# Antibody variants against a DUF2249 domain-containing protein

The site considered here, on a DUF2249 domain-containing protein from Chromatiales, mixes prolines and hydrophobic helical side chains with arginines and aspartates. An antibody Fv must cover the nonpolar surface while compensating any charged group that it screens from water. The structures and binding outcomes described here all come from computation, not experiment.

Target sequence: MEIRLDVRDLPPPEPMQQVLDRLPELAPGDLLRMLHRRDPYPLYPILKDMGFAHTVRHRLEVPFEILIWRADGPVPDAVRNEQPGAGS

Starting Fv: VH: QVQLVQSGAEVKKPGASVKVSCKASGYTSRFAFIHWVRQAPGQGLEWMGWILPVHGTTNYAQKVQGRVTMTADTSTSTAYMDLRSLRSDDTAVYYCARDLFWQIFDVWGQGTTVTVSS VL: DIVMTQTPLSLSVTPGQPASISCKSSQSFPDSDGDGVVYWYLQKPGQPPQLLIYEDSYRFSGVPDRFSGSGSGTDFTLKISRVEAEDVGIYYCMQDFKPLLTFGQGTKVEIK

The two are predicted to dock like this:
């Protein structure tokens, strides 16, 4: 299952608050896909300490897409399929 | 609206420790970061570190690494900064500040004066 | 650590005249694809600092439009189009390039 979270137009503190509020709902194998207007680097050590993995992708006009999943579960298809041999 | 209220002024001798509290009142996100910034007399601002109270995760400035401990008690909405092995050059006003994300310090405490003298 | 160097360190301005404060970083910020990482604060006498500009050029809520921020690479500027008496204080730039934050040394603005 994928949760899509677009926080690009939200004022502080909404982007951080919303992602952190949704993380407990994420089951093993599920994906949270977050769209941000800037790289939310303060989030990344917090994710690790909470047991989540992440990857950051730059996309035209997004510009930051952050994929988040449980580190103790399987890697979501979107993470695997979009990285190896995807040509994106 | 959010207020940060800090503990009162402290006078300490060199070698002692000080623990400053920062209590949040009013609405605040449980995921907001608390930063500590100090200002020596007649000097500029010096960032000391941050804590995320809900998780307890911290990050300290290199200059105070090893002498500072930042903690929080979420049940009382209070953050703490403990500075050990005090020296005279630790004399400063110590501020706590709320960080909403992207280091936007929108609410600051009133400051706590710490004086280190023999 | 990234050093933020402000110039001038002191500025005496006639009311109603413009002011300009420079902040130069010791390294270029590599996050050029996204929003900026430079912030401007004003500390009025006897008060804690207050935010003016975030992410290089965005005015914080309630900040008058006479304040503007600009810059890129290593060179950043705060401008006040018309200085008023309430603008007196010390202005600080700050960088938030992860994971460490540093402030410039401050620019004192006075009315002459």
């Amino acid at each position: 299952m994928e949760i899509r979270l677009d926080v690009r137009d939200l004022p502080p503190p909404e982007p951080m608050q919303q992602v952190l509020d949704r993380l407990p709902e994420l089951a093993p194998g599920d994906l949270l896909r977050m769209l941000h207007r800037r790289d939310p680097y303060p989030l990344y050590p917090i994710l690790k300490d909470m047991g989540f993995a992440h990857t950051v992708r730059h996309r035209l006009e997004v510009p930051f897409e952050i994929l988040i999943w449980r580190a103790d579960g399987p890697v979501p298809d979107a993470v695997r399929n979009e990285q190896p041999g995807a040509g994106s | 609206q959010v207020q940060l209220v800090q503990s009162g002024a402290e006078v300490k001798k060199p070698g002692a420790s000080v623990k400053v509290s920062c209590k949040a009142s009013g609405y605040t996100s449980r995921f907001a970061f608390i930063h500590w910034v100090r200002q020596a007399p007649g000097q500029g601002l010096e960032w000391m570190g941050w804590i995320l109270p809900v998780h307890g995760t911290t990050n300290y400035a290199q200059k105070v690494q090893g002498r500072v401990t930042m903690t929080a008690d979420t049940s009382t909405s209070t953050a703490y900064m403990d500075l050990r092995s005090l020296r005279s050059d630790d004399t400063a006003v110590y501020y706590c500040a709320r960080d909403l994300f992207w280091q936007i310090f929108d609410v600051w405490g009133q400051g706590t004066t710490v004086t280190v003298s023999s | 650590d990234i050093v933020m160097t402000q110039t001038p360190l002191s500025l005496s301005v006639t009311p109603g005249q413009p002011a300009s404060i420079s902040c130069k970083s010791s390294q270029s910020f590599p996050d050029s694809d996204g929003d900026g990482v430079v912030y401007w604060y004003l500390q009025k006498p006897g008060q804690p600092p207050q935010l003016l500009i975030y992410e290089d050029s965005y005015r914080f809520s309630g900040v008058p439009d006479r304040f503007s921020g600009s810059g890129s690479g290593t060179d950043f500027t705060l401008k006040i189009s018309r200085v008023e008496a309430e603008d007196v204080g010390i202005y600080y730039c700050m960088q938030d390039f992860k994971p460490l934050l540093t402030f410039g040394q401050g620019t004192k603005v006075e009315i002459k």

Numbering is sequential along each chain and follows no antibody scheme. Binder residues are marked VH or VL, and unmarked residues belong to the target. Each variant is made from, and compared with, the template: the best design so far.

## VH F31P

VH F31, in CDR-H1, rests against L20. Proline here has essentially no predicted effect on binding, and the template stands. The variant cannot be placed reliably on the target, so its contacts offer no explanation.

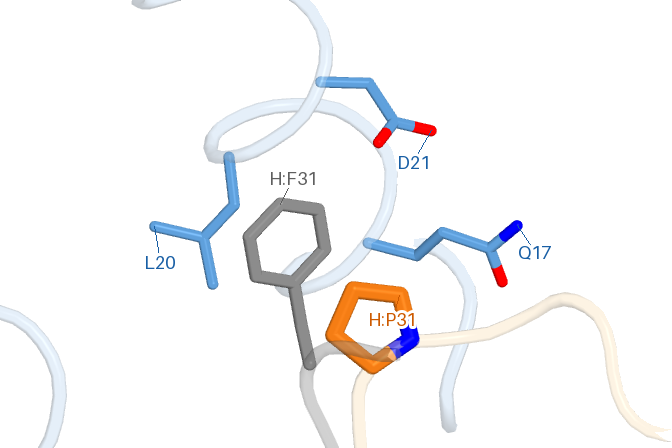
VH F31P, overlaid on the template's pose near Q17, L20 and D21, with the old side chain gray, the new one orange and target residues blue. Dashes in these pictures mark polar contacts in a single prediction; only those that persist from model to model count as bonds in the text.

## VL D96P + F97Q

In CDR-L3, VL D96 forms a salt bridge with R38 and a backbone hydrogen bond to Y41, which VL F97 grazes. Applied to the template, the pair is predicted to be about binding-neutral and is not kept. VL P96 only brushes R38, and VL Q97 has no stable partner. The contacts do not explain why these losses are tolerated.

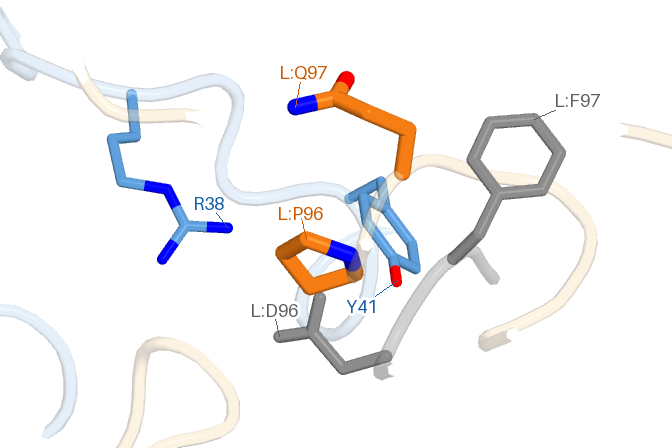
VL D96P + F97Q beside R38 and Y41.

## VH F33Y + VL V37A

VH F33, in CDR-H1, lightly touches M16, P42 and I46, while VL V37, in CDR-L1, skims R38. Benchmarked against the template, this variant ranks far higher for predicted binding and replaces it. VH Y33 lies against P42 and hydrogen-bonds to its backbone, while VL A37 remains marginal. The added hydroxyl is a plausible cause, although this pair does not isolate it.

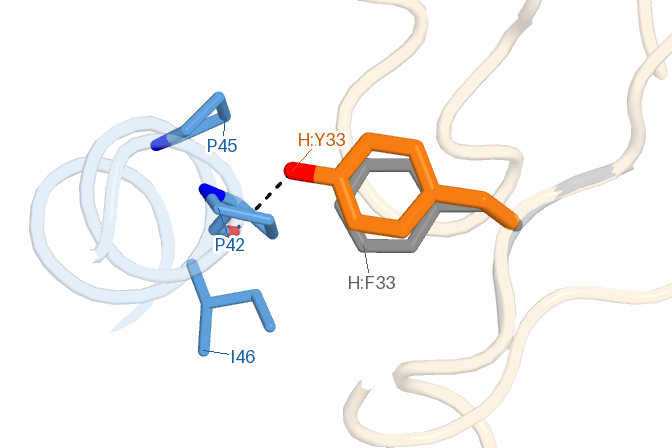
VH F33Y near P42, P45 and I46, with the old binder overlaid on the new pose.

## VH L52V + V54Y

In CDR-H2, VH L52 covers P45 and I46, and VH V54 just reaches D49. Incorporating both mutations is expected to reduce affinity, so neither is retained. VH V52 loses steady contact, and VH Y54 adds nothing at D49. Valine is probably too short to reach the helix.

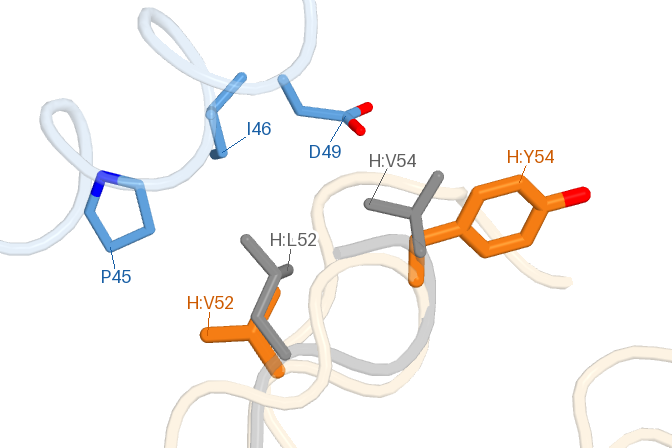
VH L52V + V54Y facing P45, I46 and D49.

## VH Y33S

VH Y33 engages P42 through packing and a hydrogen bond. Serine is a predicted loss for binding, and tyrosine stays. VH S33 makes no lasting contact, and VH L52 leaves P45. A hydroxyl apparently needs the ring's reach to be useful here.

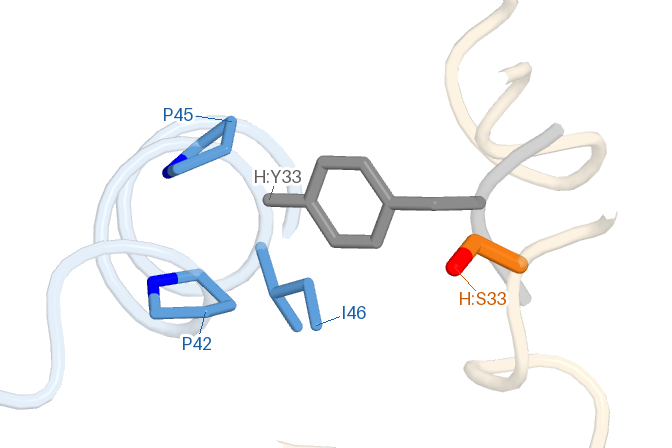
VH Y33S near P42, P45 and I46.

## VH F31W + VL Y58M

VH F31 now contacts L20, I46 and M50, while VL Y58, in CDR-L2, meets P11. Against the target, this pair is computed to be unfavorable and is set aside. VH W31 keeps the same partners, but VL M58 disengages and VH W102 loses M16. Either added bulk or lost proline packing could be responsible.

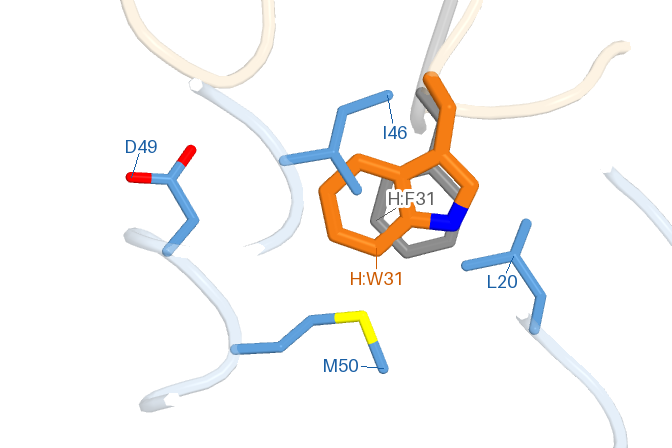
VH F31W among L20, I46, D49 and M50.

## VH V54I + VL G36R

VH V54 grazes D49, as VL G36 of CDR-L1 does R38. Applied to the template, these mutations disfavor modelled binding and are dropped. VH I54 stays peripheral, and VL R36 makes a backbone hydrogen bond to R38, but VL D96 loses its bond to Y41. Positive charge beside a target arginine may also carry a cost.

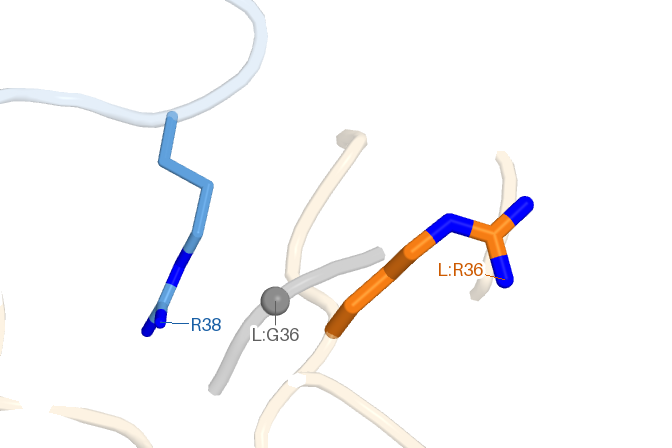
VL G36R next to R38.

## VL P99M

VL P99, in CDR-L3, scarcely reaches Y41. The methionine variant ranks above the template for predicted binding and is carried forward. VL M99 lies across Y41 and P42. Elsewhere, VL D35 gains a backbone hydrogen bond to R38 and VL Y58 meets P12, although VL D96 loses its bond to Y41. The longer, flexible side chain likely covers nonpolar surface that proline leaves open.

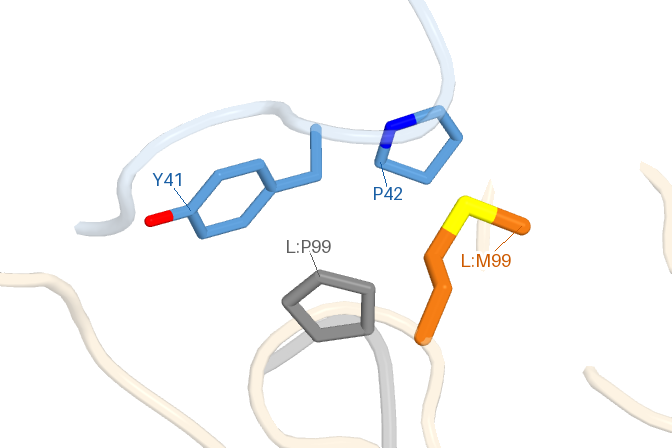
VL P99M with Y41 and P42.

## VH L52I + VL E55D

VH L52 sits on P45 and I46; VL E55, in CDR-L2, contacts P12 and pairs with R37 and R38. Incorporating these mutations is predicted to reduce affinity sharply, leaving the template unchanged. VH I52 loses I46, and VL D55 loses P12 but keeps its salt bridges. VH R30 also loses a salt bridge to D49. Altered branching or shortened reach may matter even when chemical class is conserved.

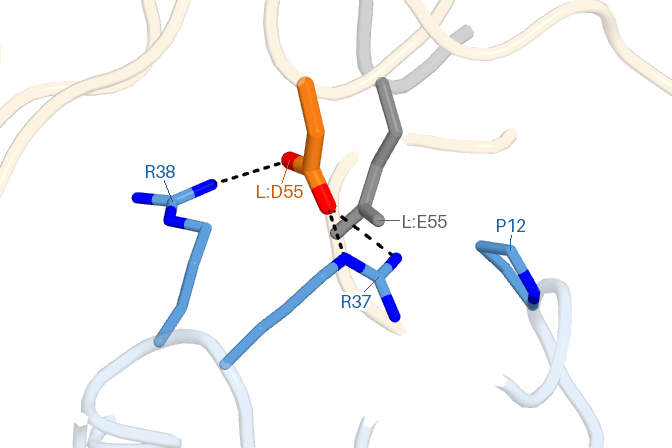
VL E55D beside P12, R37 and R38.

## VH F31L + W102M

VH F31 spans L20, I46 and M50, while VH W102, in CDR-H3, nestles among P12, M16, H36, R38, D39, P40 and P42. The pair is a large predicted loss for binding and is rejected. VH L31 retains only L20, and VH M102 only P12, H36 and R38. Methionine probably cannot replace the broad indole, though both mutations may contribute.

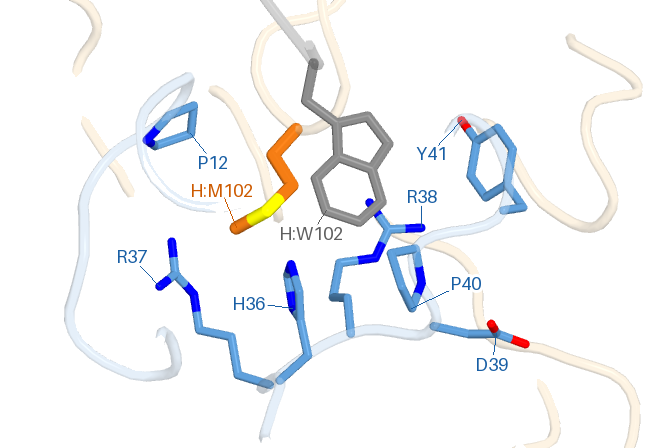
VH W102M with P12 and the target segment from H36 to Y41.

## VH H55F + Q103I

VH H55, in CDR-H2, leans on D49, and VH Q103, in CDR-H3, brushes P12 and P13. Against the target, the combination is computed to be favorable and becomes the template. VH F55 reaches I46, D49 and M50, VH I103 settles on P12, and VH T57 gains a hydrogen bond to D49. Both replacements are less polar, which plausibly suits their largely hydrophobic surroundings.

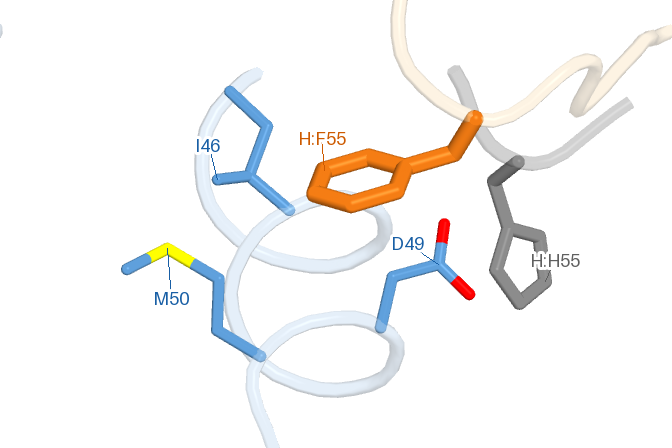
VH H55F near I46, D49 and M50.

## VH T57V + W102I

VH T57, in CDR-H2, hydrogen-bonds to D49, while VH W102 contacts P12, M16, H36, R38, P40 and P42. Applied to the template, the pair strongly disfavors predicted binding and is discarded. VH V57, lacking a hydroxyl, merely grazes D49, and VH I102 holds only P12. Polar and packing losses probably compound each other.

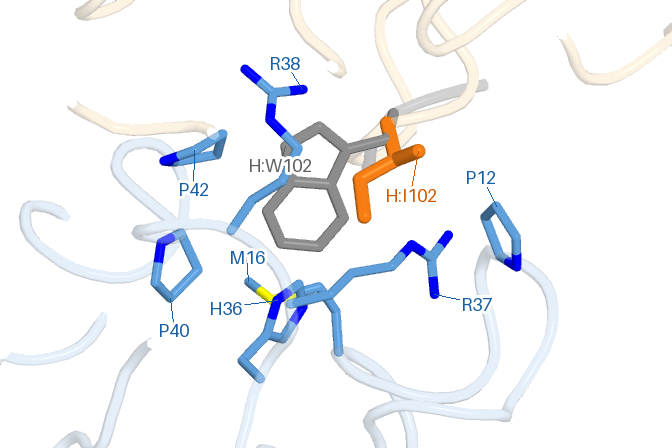
VH W102I among P12, M16, H36, R38, P40 and P42.

## VH Y33F + W102D

VH Y33 bonds to the P42 backbone, and VH W102 packs broadly nearby. Benchmarked against the template, this variant ranks lower for predicted binding and is not adopted. VH F33 contacts P42 and P45 without the hydrogen bond. VH D102 keeps P12 and forms a salt bridge with R38, which may partly offset the missing indole.

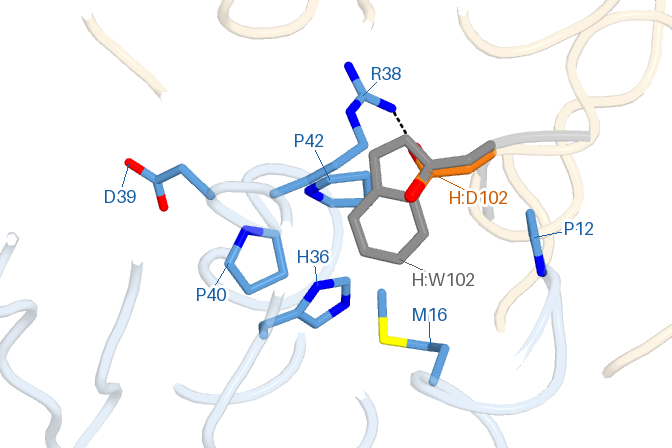
VH W102D with P12, M16, H36, R38, D39, P40 and P42.

## VH F31M

The ring of VH F31 lies against L20, I46 and M50. Incorporating methionine is expected to boost affinity, and this variant becomes the template. VH M31 keeps L20 and I46 but not M50, and VH F55 loses I46. The contacts do not explain the gain, though a flexible side chain might fit with less strain.

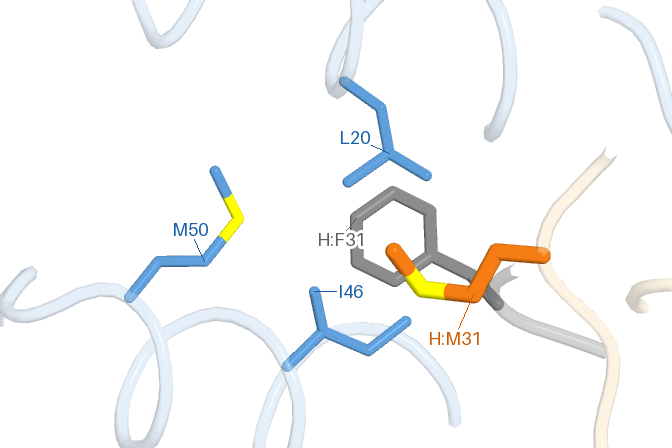
VH F31M facing L20, I46 and M50.

## VL Y39D

VL Y39, in CDR-L1, makes only glancing contact with R38. Aspartate is a large predicted loss for binding, so tyrosine remains. VL D39 finds no steady partner, and VH F101 loses L20. The ring may support the neighboring binder loops, a role that direct contacts would not reveal.

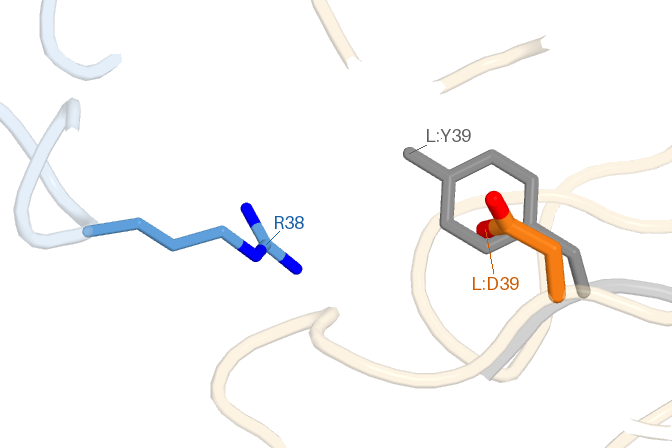
VL Y39D near R38.

## VH F101S

VH F101, in CDR-H3, bridges P13, M16, L20 and I46. Against this surface, serine is computed to be highly unfavorable and is not kept. VH S101 touches only P13, while VH W102 and VH I103 both lose P12. A small polar residue likely leaves the hydrophobic patch unfilled and lets the loop shift.

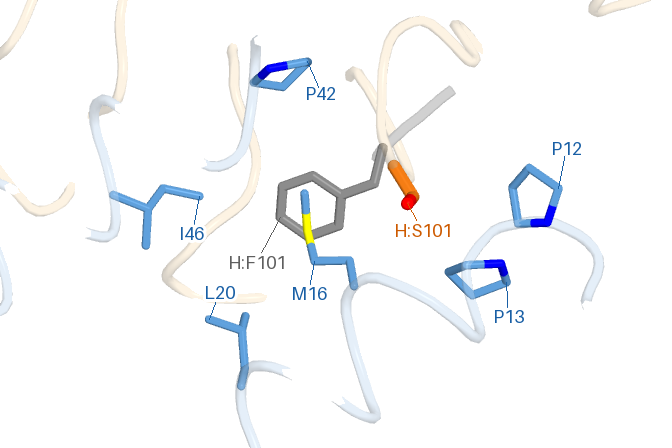
VH F101S among P12, P13, M16, L20, P42 and I46.

## VH F55R + VL Y54F

VH F55 covers D49 and M50, and the framework residue VL Y54 meets P12. Applied to the template, these mutations strongly disfavor modelled binding and are dropped. VL F54 preserves its contact, whereas VH R55 lies against K48 and D49, and VH T57 loses its hydrogen bond. Repulsion from K48 and the loss of M50 are plausible causes, though neither is isolated.

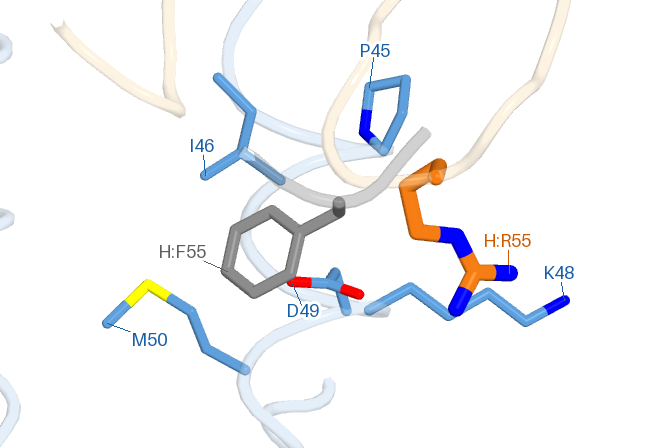
VH F55R beside P45, I46, K48, D49 and M50.

## VH W50I + VL G36K

VH W50, in CDR-H2, rests on P45, and VL G36 now makes a backbone hydrogen bond to R38. The variant ranks far below the template for predicted binding and is rejected. VH I50 loses contact, while VL K36 keeps the bond and presses against R38. Nearby, VL D31 loses its backbone bond with D39, and VL D33 leaves P63. Lost aromatic packing, a disturbed CDR-L1, or both may account for the result.

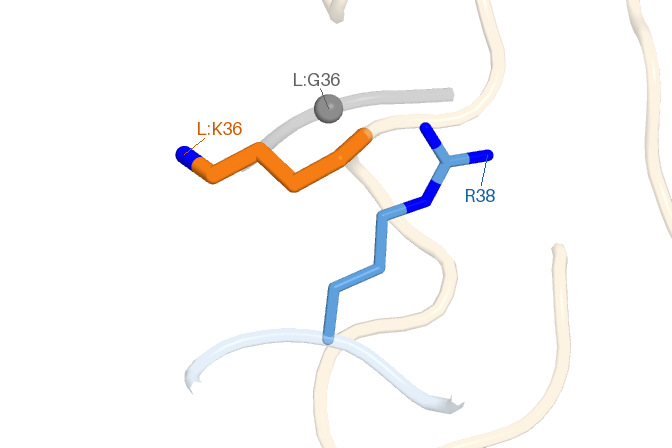
VL G36K next to R38.

## The resulting design

The best design carries VH F31M + F33Y + H55F + Q103I and VL V37A + P99M. It ranks far above the starting Fv for predicted binding, and its interface is modelled with confidence.

Final Fv: VH: QVQLVQSGAEVKKPGASVKVSCKASGYTSRMAYIHWVRQAPGQGLEWMGWILPVFGTTNYAQKVQGRVTMTADTSTSTAYMDLRSLRSDDTAVYYCARDLFWIIFDVWGQGTTVTVSS VL: DIVMTQTPLSLSVTPGQPASISCKSSQSFPDSDGDGAVYWYLQKPGQPPQLLIYEDSYRFSGVPDRFSGSGSGTDFTLKISRVEAEDVGIYYCMQDFKMLLTFGQGTKVEIK

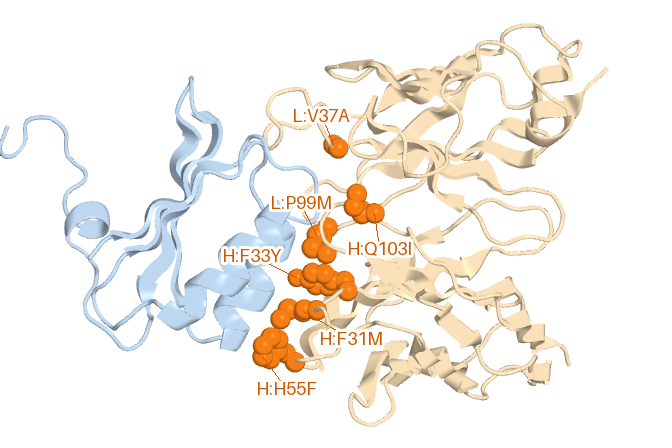
The final complex, with the target pale blue, the binder pale orange and side chains that differ from the start as orange spheres.

## What the target asks of a binder

The predictions favor broad nonpolar coverage of the target's prolines and helices. Single mutations support phenylalanine at VH 101 against M16, L20 and I46, tyrosine at VH 33 reaching the P42 backbone, and methionines at VH 31 (on L20 and I46) and VL 99 (on Y41 and P42). They also favor tyrosine over aspartate at VL 39, despite its slight contact. Paired mutations point, less certainly, to tryptophans at VH 102 and VH 50, leucine at VH 52, hydrophobic residues at VH 55 and VH 103, and a hydroxyl at VH 57 for D49.

The favored design meets R37 and R38 with acidic residues, VL D35, VL E55 and VL D96, although the last appears replaceable in the one pair that removes it. The predictions argue against shrinking the CDR-H3 aromatics and, with the caution due to paired mutations, against shortening VH L52 or VL E55 and placing positive charge near R38 or K48.